# A helical minibinder against a Georgenia polyketide cyclase

This site on a polyketide cyclase from Georgenia posed a problem of mixed chemistry. Leucines and alanines, which favor close nonpolar packing, lay beside arginines, which need water or polar partners. A 63-residue minibinder had to accommodate both. All structures and binding effects described here were computed rather than measured.

Target sequence: MDVEIGISAPPSAVWNVLAHPTRWPPWTASMTSVEPLGQPELGPGARVRIRQPRLPALEWQVIAWQPGSSFTWAAKSGGVTTVATHTVLPAGADRSRLVLGVSQHGLLAPLVRAATGRLTRRYLEMEAAGHKAAAEAGPIA

Starting binder: PSRRRRALIRFLRRAYREFMKFLKFVLKDEEDEGDEEEYEEDEEDAEKALRMFRRMVRRVLSQ

This is the structural model for those sequences.
């Protein structure tokens, strides 16, 4: 499933928000905490633990990294692998479109989707809105 | 019971434990994290998924 949102900020500003997940919780209501499990910088192979309301804590590992444009990370829980994509697209002068995607894989994926599908969509919408607000506000005042 | 059937039962037991961990968090009454309507939707989804899982297990074990 994908969620997208238009952002009145250049792609570099949106990417700066995306590339620093330890800063997300204050503007991301779907996340209680984000903790790096190694180096604090996000990049290839980086691991991050994220706590979200109504979900177990998940360890995410970066499996694809295209600076300025996109990154993908994956987590294993509940008998499935969840893959989350984050893509920034230019949308005209000083505007961007953010696309957040989630897919679930494994023999139990249908059960996990049934149990959490609407919750997951709500959380993606919260993430998109929070990232939009952060990117449009510029540096945290 | 055959080796294949015992392996299936062990897999289902492990899957049940992992699935119940998810449901525990989904069904937890979290203060200030969402509204009542959203919590009820999550509870409905969790109960449906649990019924699906129980039907699958019952079918395997009643063979």
């Amino acid at each position: 499933m994908d969620v997208e949102i238009g952002i009145s900020a250049p792609p570099s500003a949106v990417w700066n928000v995306l590339a620093h997940p330890t800063r997300w919780p204050p503007w991301t209501a779907s996340m209680t905490s984000v903790e790096p499990l190694g180096q604090p910088e996000l990049g290839p192979g980086a691991r991050v633990r994220i706590r979200q309301p109504r979900l177990p804590a998940l360890e995410w590992q970066v499996i694809a990294w295209q600076p300025g444009s996109s990154f993908t990370w994956a987590a294993k829980s509940g008998g499935v692998t969840t893959v989350a994509t984050h893509t920034v697209l230019p949308a005209g002068a000083d505007r961007s479109r953010l696309v957040l995607g989630v897919s679930q894989h494994g023999l139990l994926a249908p059960l996990v989707r049934a149990a959490t599908g609407r919750l997951t969509r709500r959380y993606l919408e919260m993430e998109a809105a929070g990232h939009k607000a952060a990117a449009e506000a510029g540096p945290i005042a | 019971p055959s080796r294949r059937r015992r392996a299936l039962i062990r897999f289902l037991r492990r899957a049940y434990r992992e699935f119940m961990k998810f449901l525990k968090f989904v069904l937890k009454d979290e203060e200030d994290e969402g509204d009542e309507e959203e919590y009820e939707e999550d509870e409905e989804d969790a109960e449906k998924a649990l019924r699906m899982f129980r039907r699958m297990v019952r079918r395997v074990l009643s063979q």

The starting binder used two helices. The first placed F11 on target L107, F19 on L111, and F22 and F25 on the loop around P56. The second offered acidic side chains to target R54, R118 and R122, and nonpolar ones to the helix bearing L111, A114 and A115. Each variant was made from the baseline, the best design up to that point.

## F25S, V26L and D29N

With F25S, V26L and D29N in place, predicted binding rose. In the first helix, F25 had rested on target L55 and P56, whereas serine only grazed R54. V26 had shared a backbone hydrogen bond with target R54; leucine instead packed against A115 and T116. Position 29, in the binder's loop, made no lasting contact in either form. Leucine's longer reach may have helped, but the substitutions were not tested separately. All three entered the baseline.

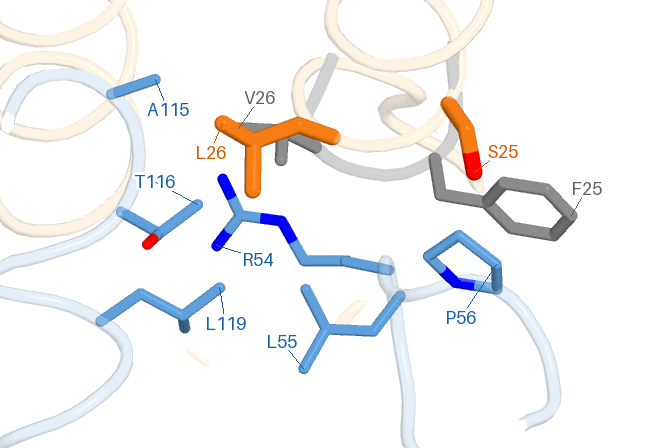
V26L and F25S near target R54, L55, P56, A115 and T116, with old side chains in gray, new ones in orange and target residues in blue. Here and below, any dashes link polar atoms that lie close in one sampled model; some don't hold up in repeat predictions, and the text doesn't count them.

## E38D and Y39R

Carrying E38D and Y39R, the binder was essentially unchanged in predicted binding. At position 38 in the second helix, the shorter aspartate preserved glutamate's packing and salt bridge with target R122. Y39 had only brushed target R54, and arginine brought a like charge near it at no evident net cost. The baseline was retained.

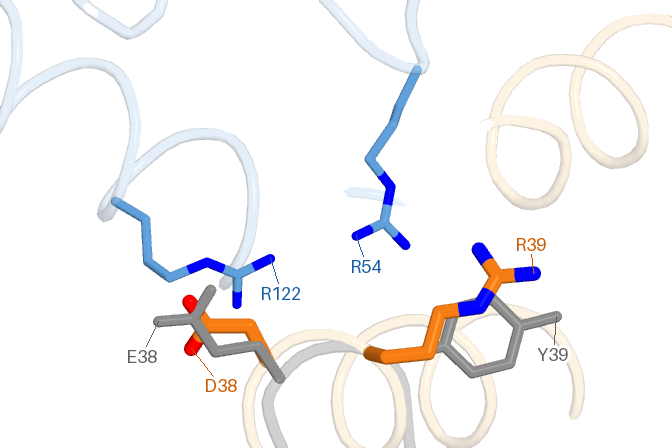
E38D and Y39R beside target R54 and R122.

## F22R and E44D

Introduced into the binder, F22R and E44D gave a severely compromised predicted affinity. F22 had packed on target P56 and T116, and E44 had formed a salt bridge with R118. The variant could not be placed reliably on the target and was discarded. A long, charged side chain plausibly suited the uncharged patch poorly, though shortening the acid may also have mattered.

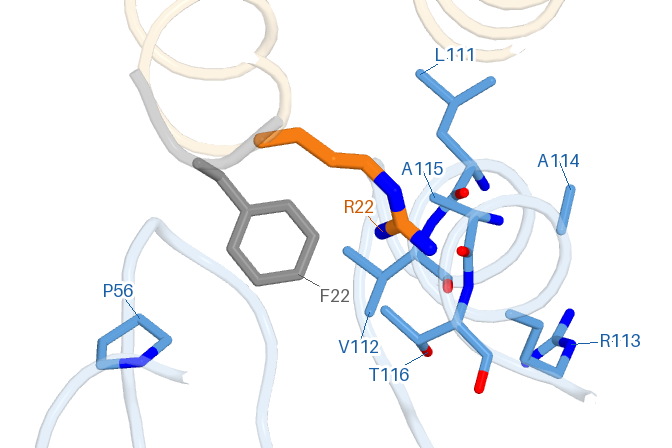
F22R, overlaid on the earlier design's pose, near target P56 and L111 through T116.

## A49Q and M52I

The modelled interaction between the target and the A49Q/M52I variant suffered greatly. Both positions faced the target's helix, A49 against A114 and A115, and M52 against P110, L111 and A114. No dependable pose emerged, and the baseline stood. Alanine facing alanine suggested little room for glutamine, while branched isoleucine may have lacked methionine's ability to mold itself to a surface.

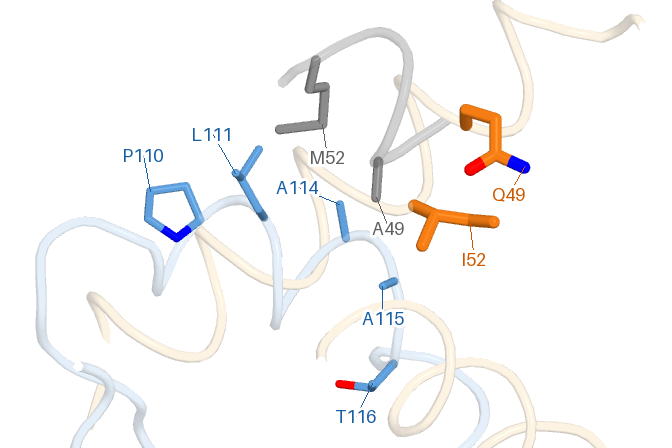
A49Q and M52I, overlaid on the earlier design's pose, near target P110, L111, A114 and A115.

## L26E and D42M

With L26E and D42M in place, predicted binding fell sharply. One substitution put a charge where leucine had packed on target A115 and T116; the other removed the carboxylate that paired with R54 and R122. The binding geometry became uncertain, so neither effect could be traced, and the pair was dropped.

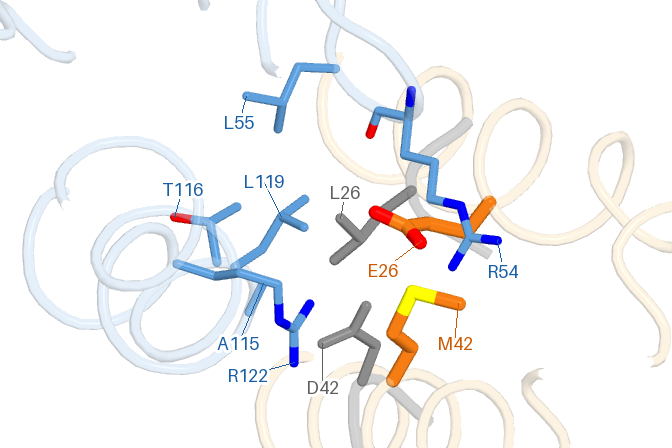
L26E and D42M near target R54, A115, T116 and R122.

## L26E, E38W and D45N

Carrying L26E, E38W and D45N, the binder was heavily impaired in predicted binding. Besides replacing the leucine that lay on target A115 and T116, the variant removed the acids that paired with R122 (E38) and R118 (D45). It found no convincing pose and was set aside. The recurrence of L26E suggested that a carboxylate was costly at this packing position, without isolating it as the cause.

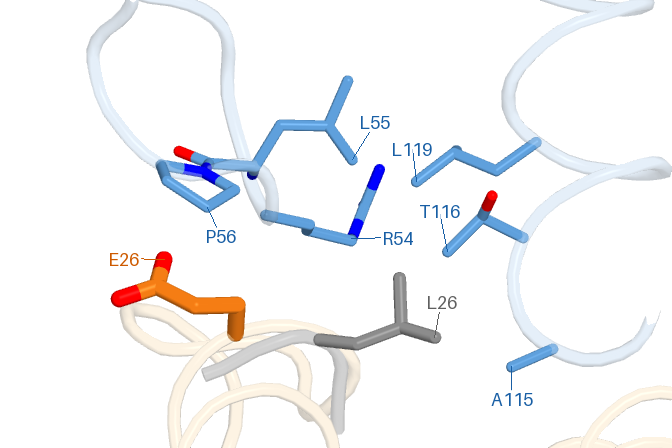
L26E near target R54, A115, T116 and L119.

## F22W and E38W

Introduced into the binder, F22W and E38W gave a much weaker predicted affinity. Tryptophan enlarged the ring that had lain on target P56 and T116, and also replaced the acidic partner of R122. The complex was left poorly defined. Crowding at position 22, lost charge pairing at 38, or both could have been responsible, and neither substitution was kept.

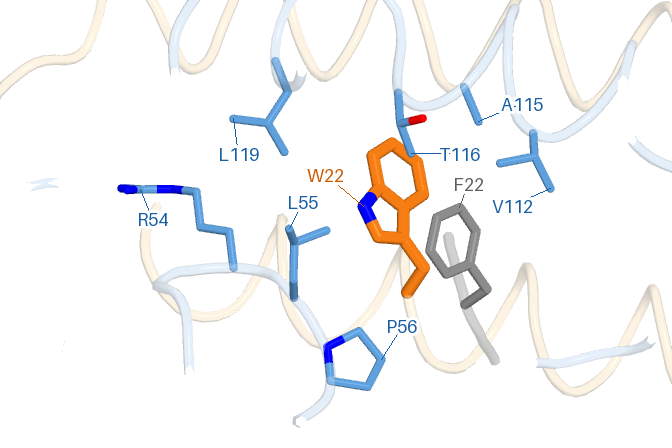
F22W near target P56, V112, A115 and T116.

## F22V and D45N

The modelled interaction between the target and the F22V/D45N variant benefited greatly. Valine only skimmed target P56, G78 and T116, where phenylalanine had packed on P56 and T116. N45 still lay against A115 but lacked aspartate's salt bridge to R118. Elsewhere, binder E18 came to rest on target G78 and S25 on L55 and P56, while E38 and E41 gave up contacts with R122 and R118.

A smaller residue at position 22 may have let the first helix settle against the target's loops, which would also fit the results with arginine and tryptophan. Both substitutions joined the baseline, their separate contributions unresolved.

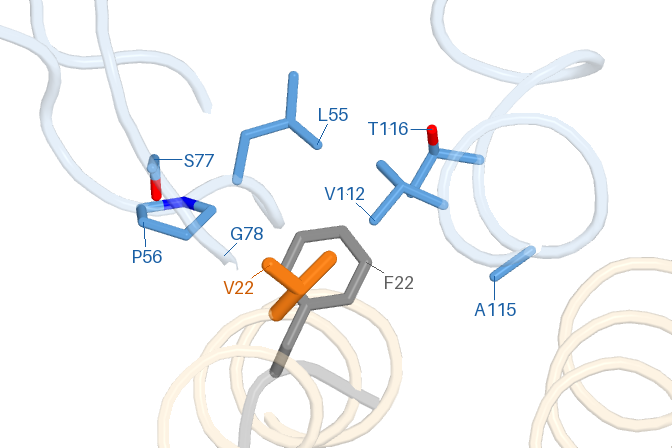
F22V near target L55, P56, G78 and T116.

## A15P, Y39L and E41P

With A15P, Y39L and E41P in place, predicted binding dropped steeply. In the baseline, A15 packed on target L108, Y39 on R54 and E41 on R118. Proline cannot donate a helical backbone hydrogen bond, so placing one in each helix probably distorted the scaffold. With no trustworthy pose, little could be learned about Y39L, and the variant was rejected.

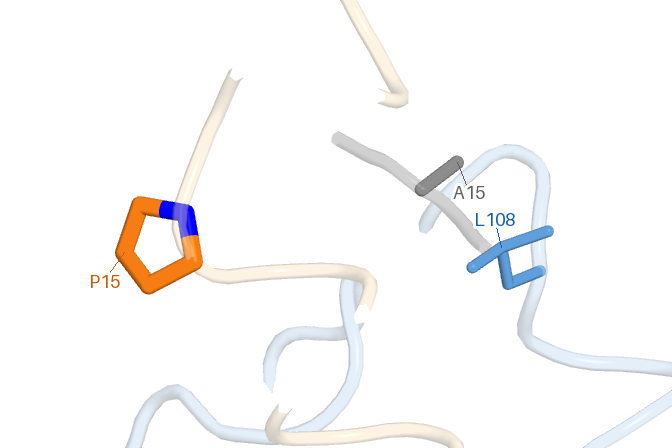
A15P, overlaid on the earlier design's pose, beside target L108.

## E41K and A49D

Carrying E41K and A49D, the binder was far poorer in predicted binding. Lysine reversed the charge of a residue that had packed on target R118, and aspartate put a charge where alanine had met A115. Repulsion and a poor fit at the close helix contact were both plausible, but no firm pose was available to distinguish them. The baseline remained.

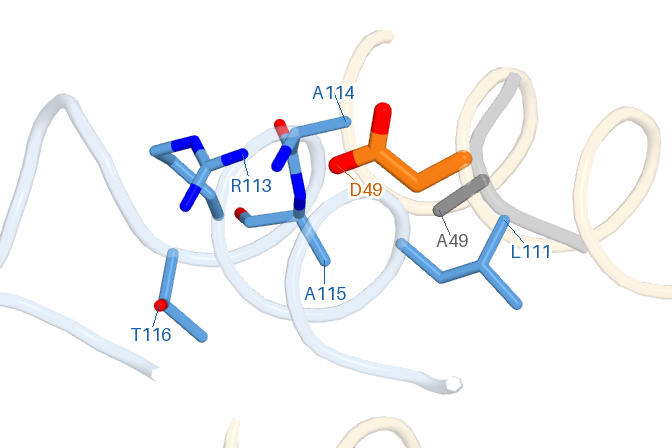
A49D, overlaid on the earlier design's pose, near target L111, A114 and A115.

## E41R and A46K

Introduced into the binder, E41R and A46K gave a greatly reduced predicted affinity. Arginine replaced the glutamate lying on target R118, and a long lysine replaced an alanine that had lightly touched A115. The variant had no reliable placement and was not kept. Like the preceding result, this suggested that positive charge was unwelcome opposite the arginine-bearing target helix.

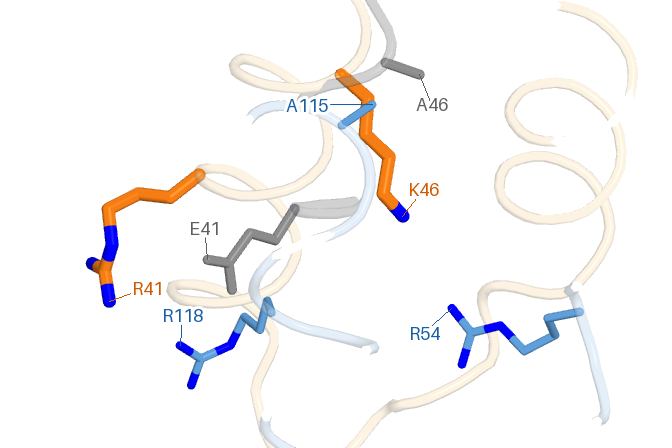
A46K and E41R near target R54, A115 and R118.

## D42A and N45D

The modelled interaction between the target and the D42A/N45D variant was largely unaffected. Alanine gave up D42's salt bridges to target R54 and R118, while the restored D45 paired with R118 and still packed on A115. Binder E41 and E44 gained salt bridges to R122 and R118, respectively, as E38 lost its hold on R118. Neighboring acids apparently could substitute for one another, making D42 dispensable in this setting. The baseline was left as it was.

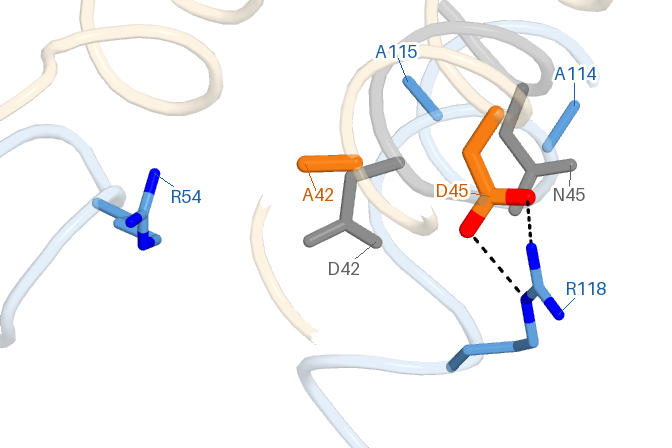
N45D and D42A near target R54, A115 and R118.

## L26I and D32N

With L26I and D32N in place, predicted binding declined severely. In this baseline, L26 packed on target A115 and L119 and hydrogen-bonded through its backbone to R54. Isoleucine kept only glancing contact with R54, A115 and T116, and binder N45 lost its packing on A115. Loop position 32 had no persistent contact before or after. Shape therefore seemed to matter at position 26: isoleucine, like the original valine, branches next to the backbone. An indirect effect of D32N could not be excluded, and both were discarded.

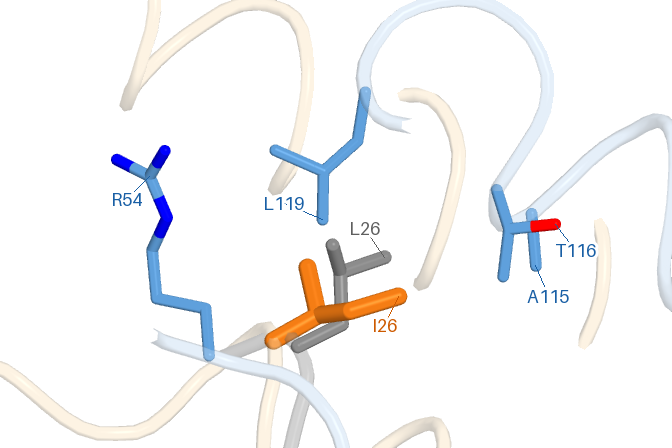
L26I near target R54, A115, T116 and L119.

## G34L and D35S

Carrying G34L and D35S, the binder was improved in predicted binding. Neither loop residue had held a steady contact, and S35 still did not. L34, however, lightly touched target R54, R118, L119, R122, Y123 and M126. Binder E30 gained packing on R54 and M56 moved from L107 to L111, while F53 lost contact with L108. Leucine may have added nonpolar cover or restrained a flexible loop, but such light contacts did not settle the cause. Both substitutions were carried forward.

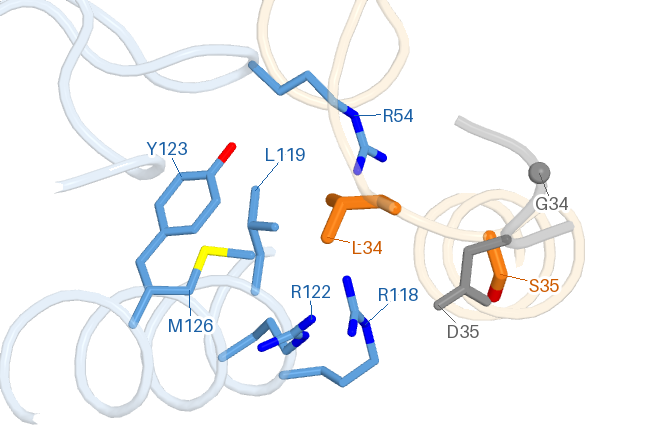
G34L and D35S, with the old binder overlaid on the new pose, near target R54, R118, L119, R122, Y123 and M126.

## E38Q and F53W

Introduced into the binder, E38Q and F53W gave a badly compromised predicted affinity. E38 had formed salt bridges with target R118 and R122, whereas neutral glutamine merely grazed R122. Tryptophan kept F53's contact with L111 and added L108, but binder E30 and Y39 lost their packing on R54, and A49 on A114. The missing charge was a plausible cause, consistent with the aspartate and tryptophan variants at position 38, although the larger ring at 53 may have shifted the helix. The baseline was kept.

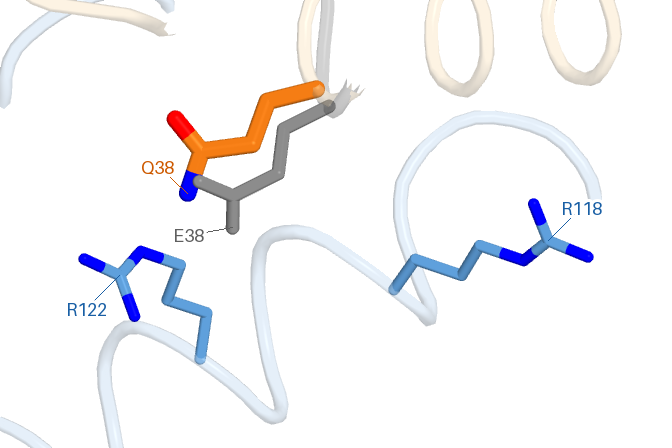
E38Q beside target R118 and R122.

## D42E and M56E

The modelled interaction between the target and the D42E/M56E variant suffered heavily. D42 had paired with target R54 and R118, and M56 had packed on L111. No credible pose remained, and the variant was dropped. Because D42E conserved charge, a carboxylate against L111 was the likelier problem, though the longer side chain at 42 may also have fitted poorly.

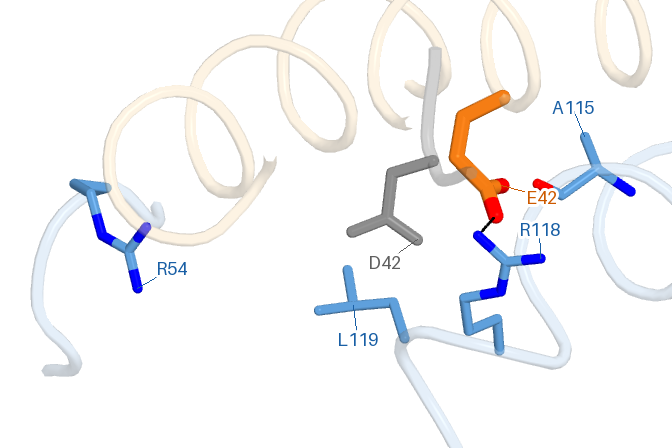
D42E near target R54, A115, R118 and L119.

## The final design

The best design carried F22V, F25S, V26L, D29N, G34L, D35S and D45N. It was predicted to bind far better than the starting binder, with a confidently modelled interface.

Final binder: PSRRRRALIRFLRRAYREFMKVLKSLLKNEEDELSEEEYEEDEENAEKALRMFRRMVRRVLSQ

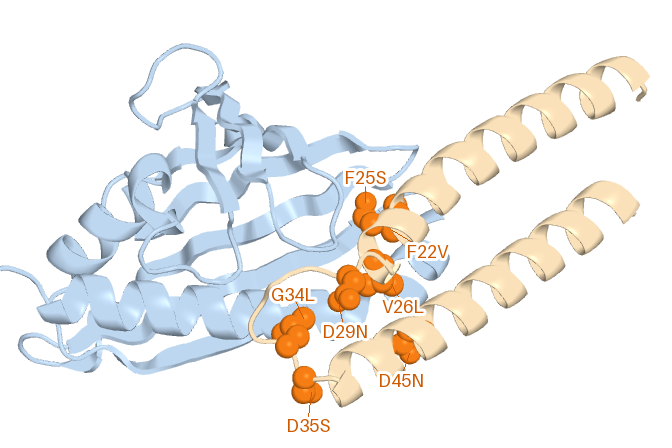
The final complex, with the target in pale blue, the binder in pale orange and side chains that differ from the start as orange spheres.

## What the target favored

The predictions favored a nonpolar face against target L107, L108 and L111, supplied by binder F11, A15, F19, M52, F53 and M56. Near the center they favored compact side chains: V22 and S25 beside the P56 loop, and A49 against A114 and A115. Leucine suited position 26, where it packed on A115 and L119 while its backbone bonded to R54. Leucine at loop position 34 also accompanied a predicted gain.

Opposite target R54, R118 and R122, the predictions favored acids at binder positions 38, 41 and 42, although the one at 42 could be traded for one at 45. They disfavored positive charge at 41, bulk at 22 and 49, isoleucine at 26, charges on the nonpolar face and prolines within the helices. Because every variant combined substitutions, these preferences remained inferences about individual positions.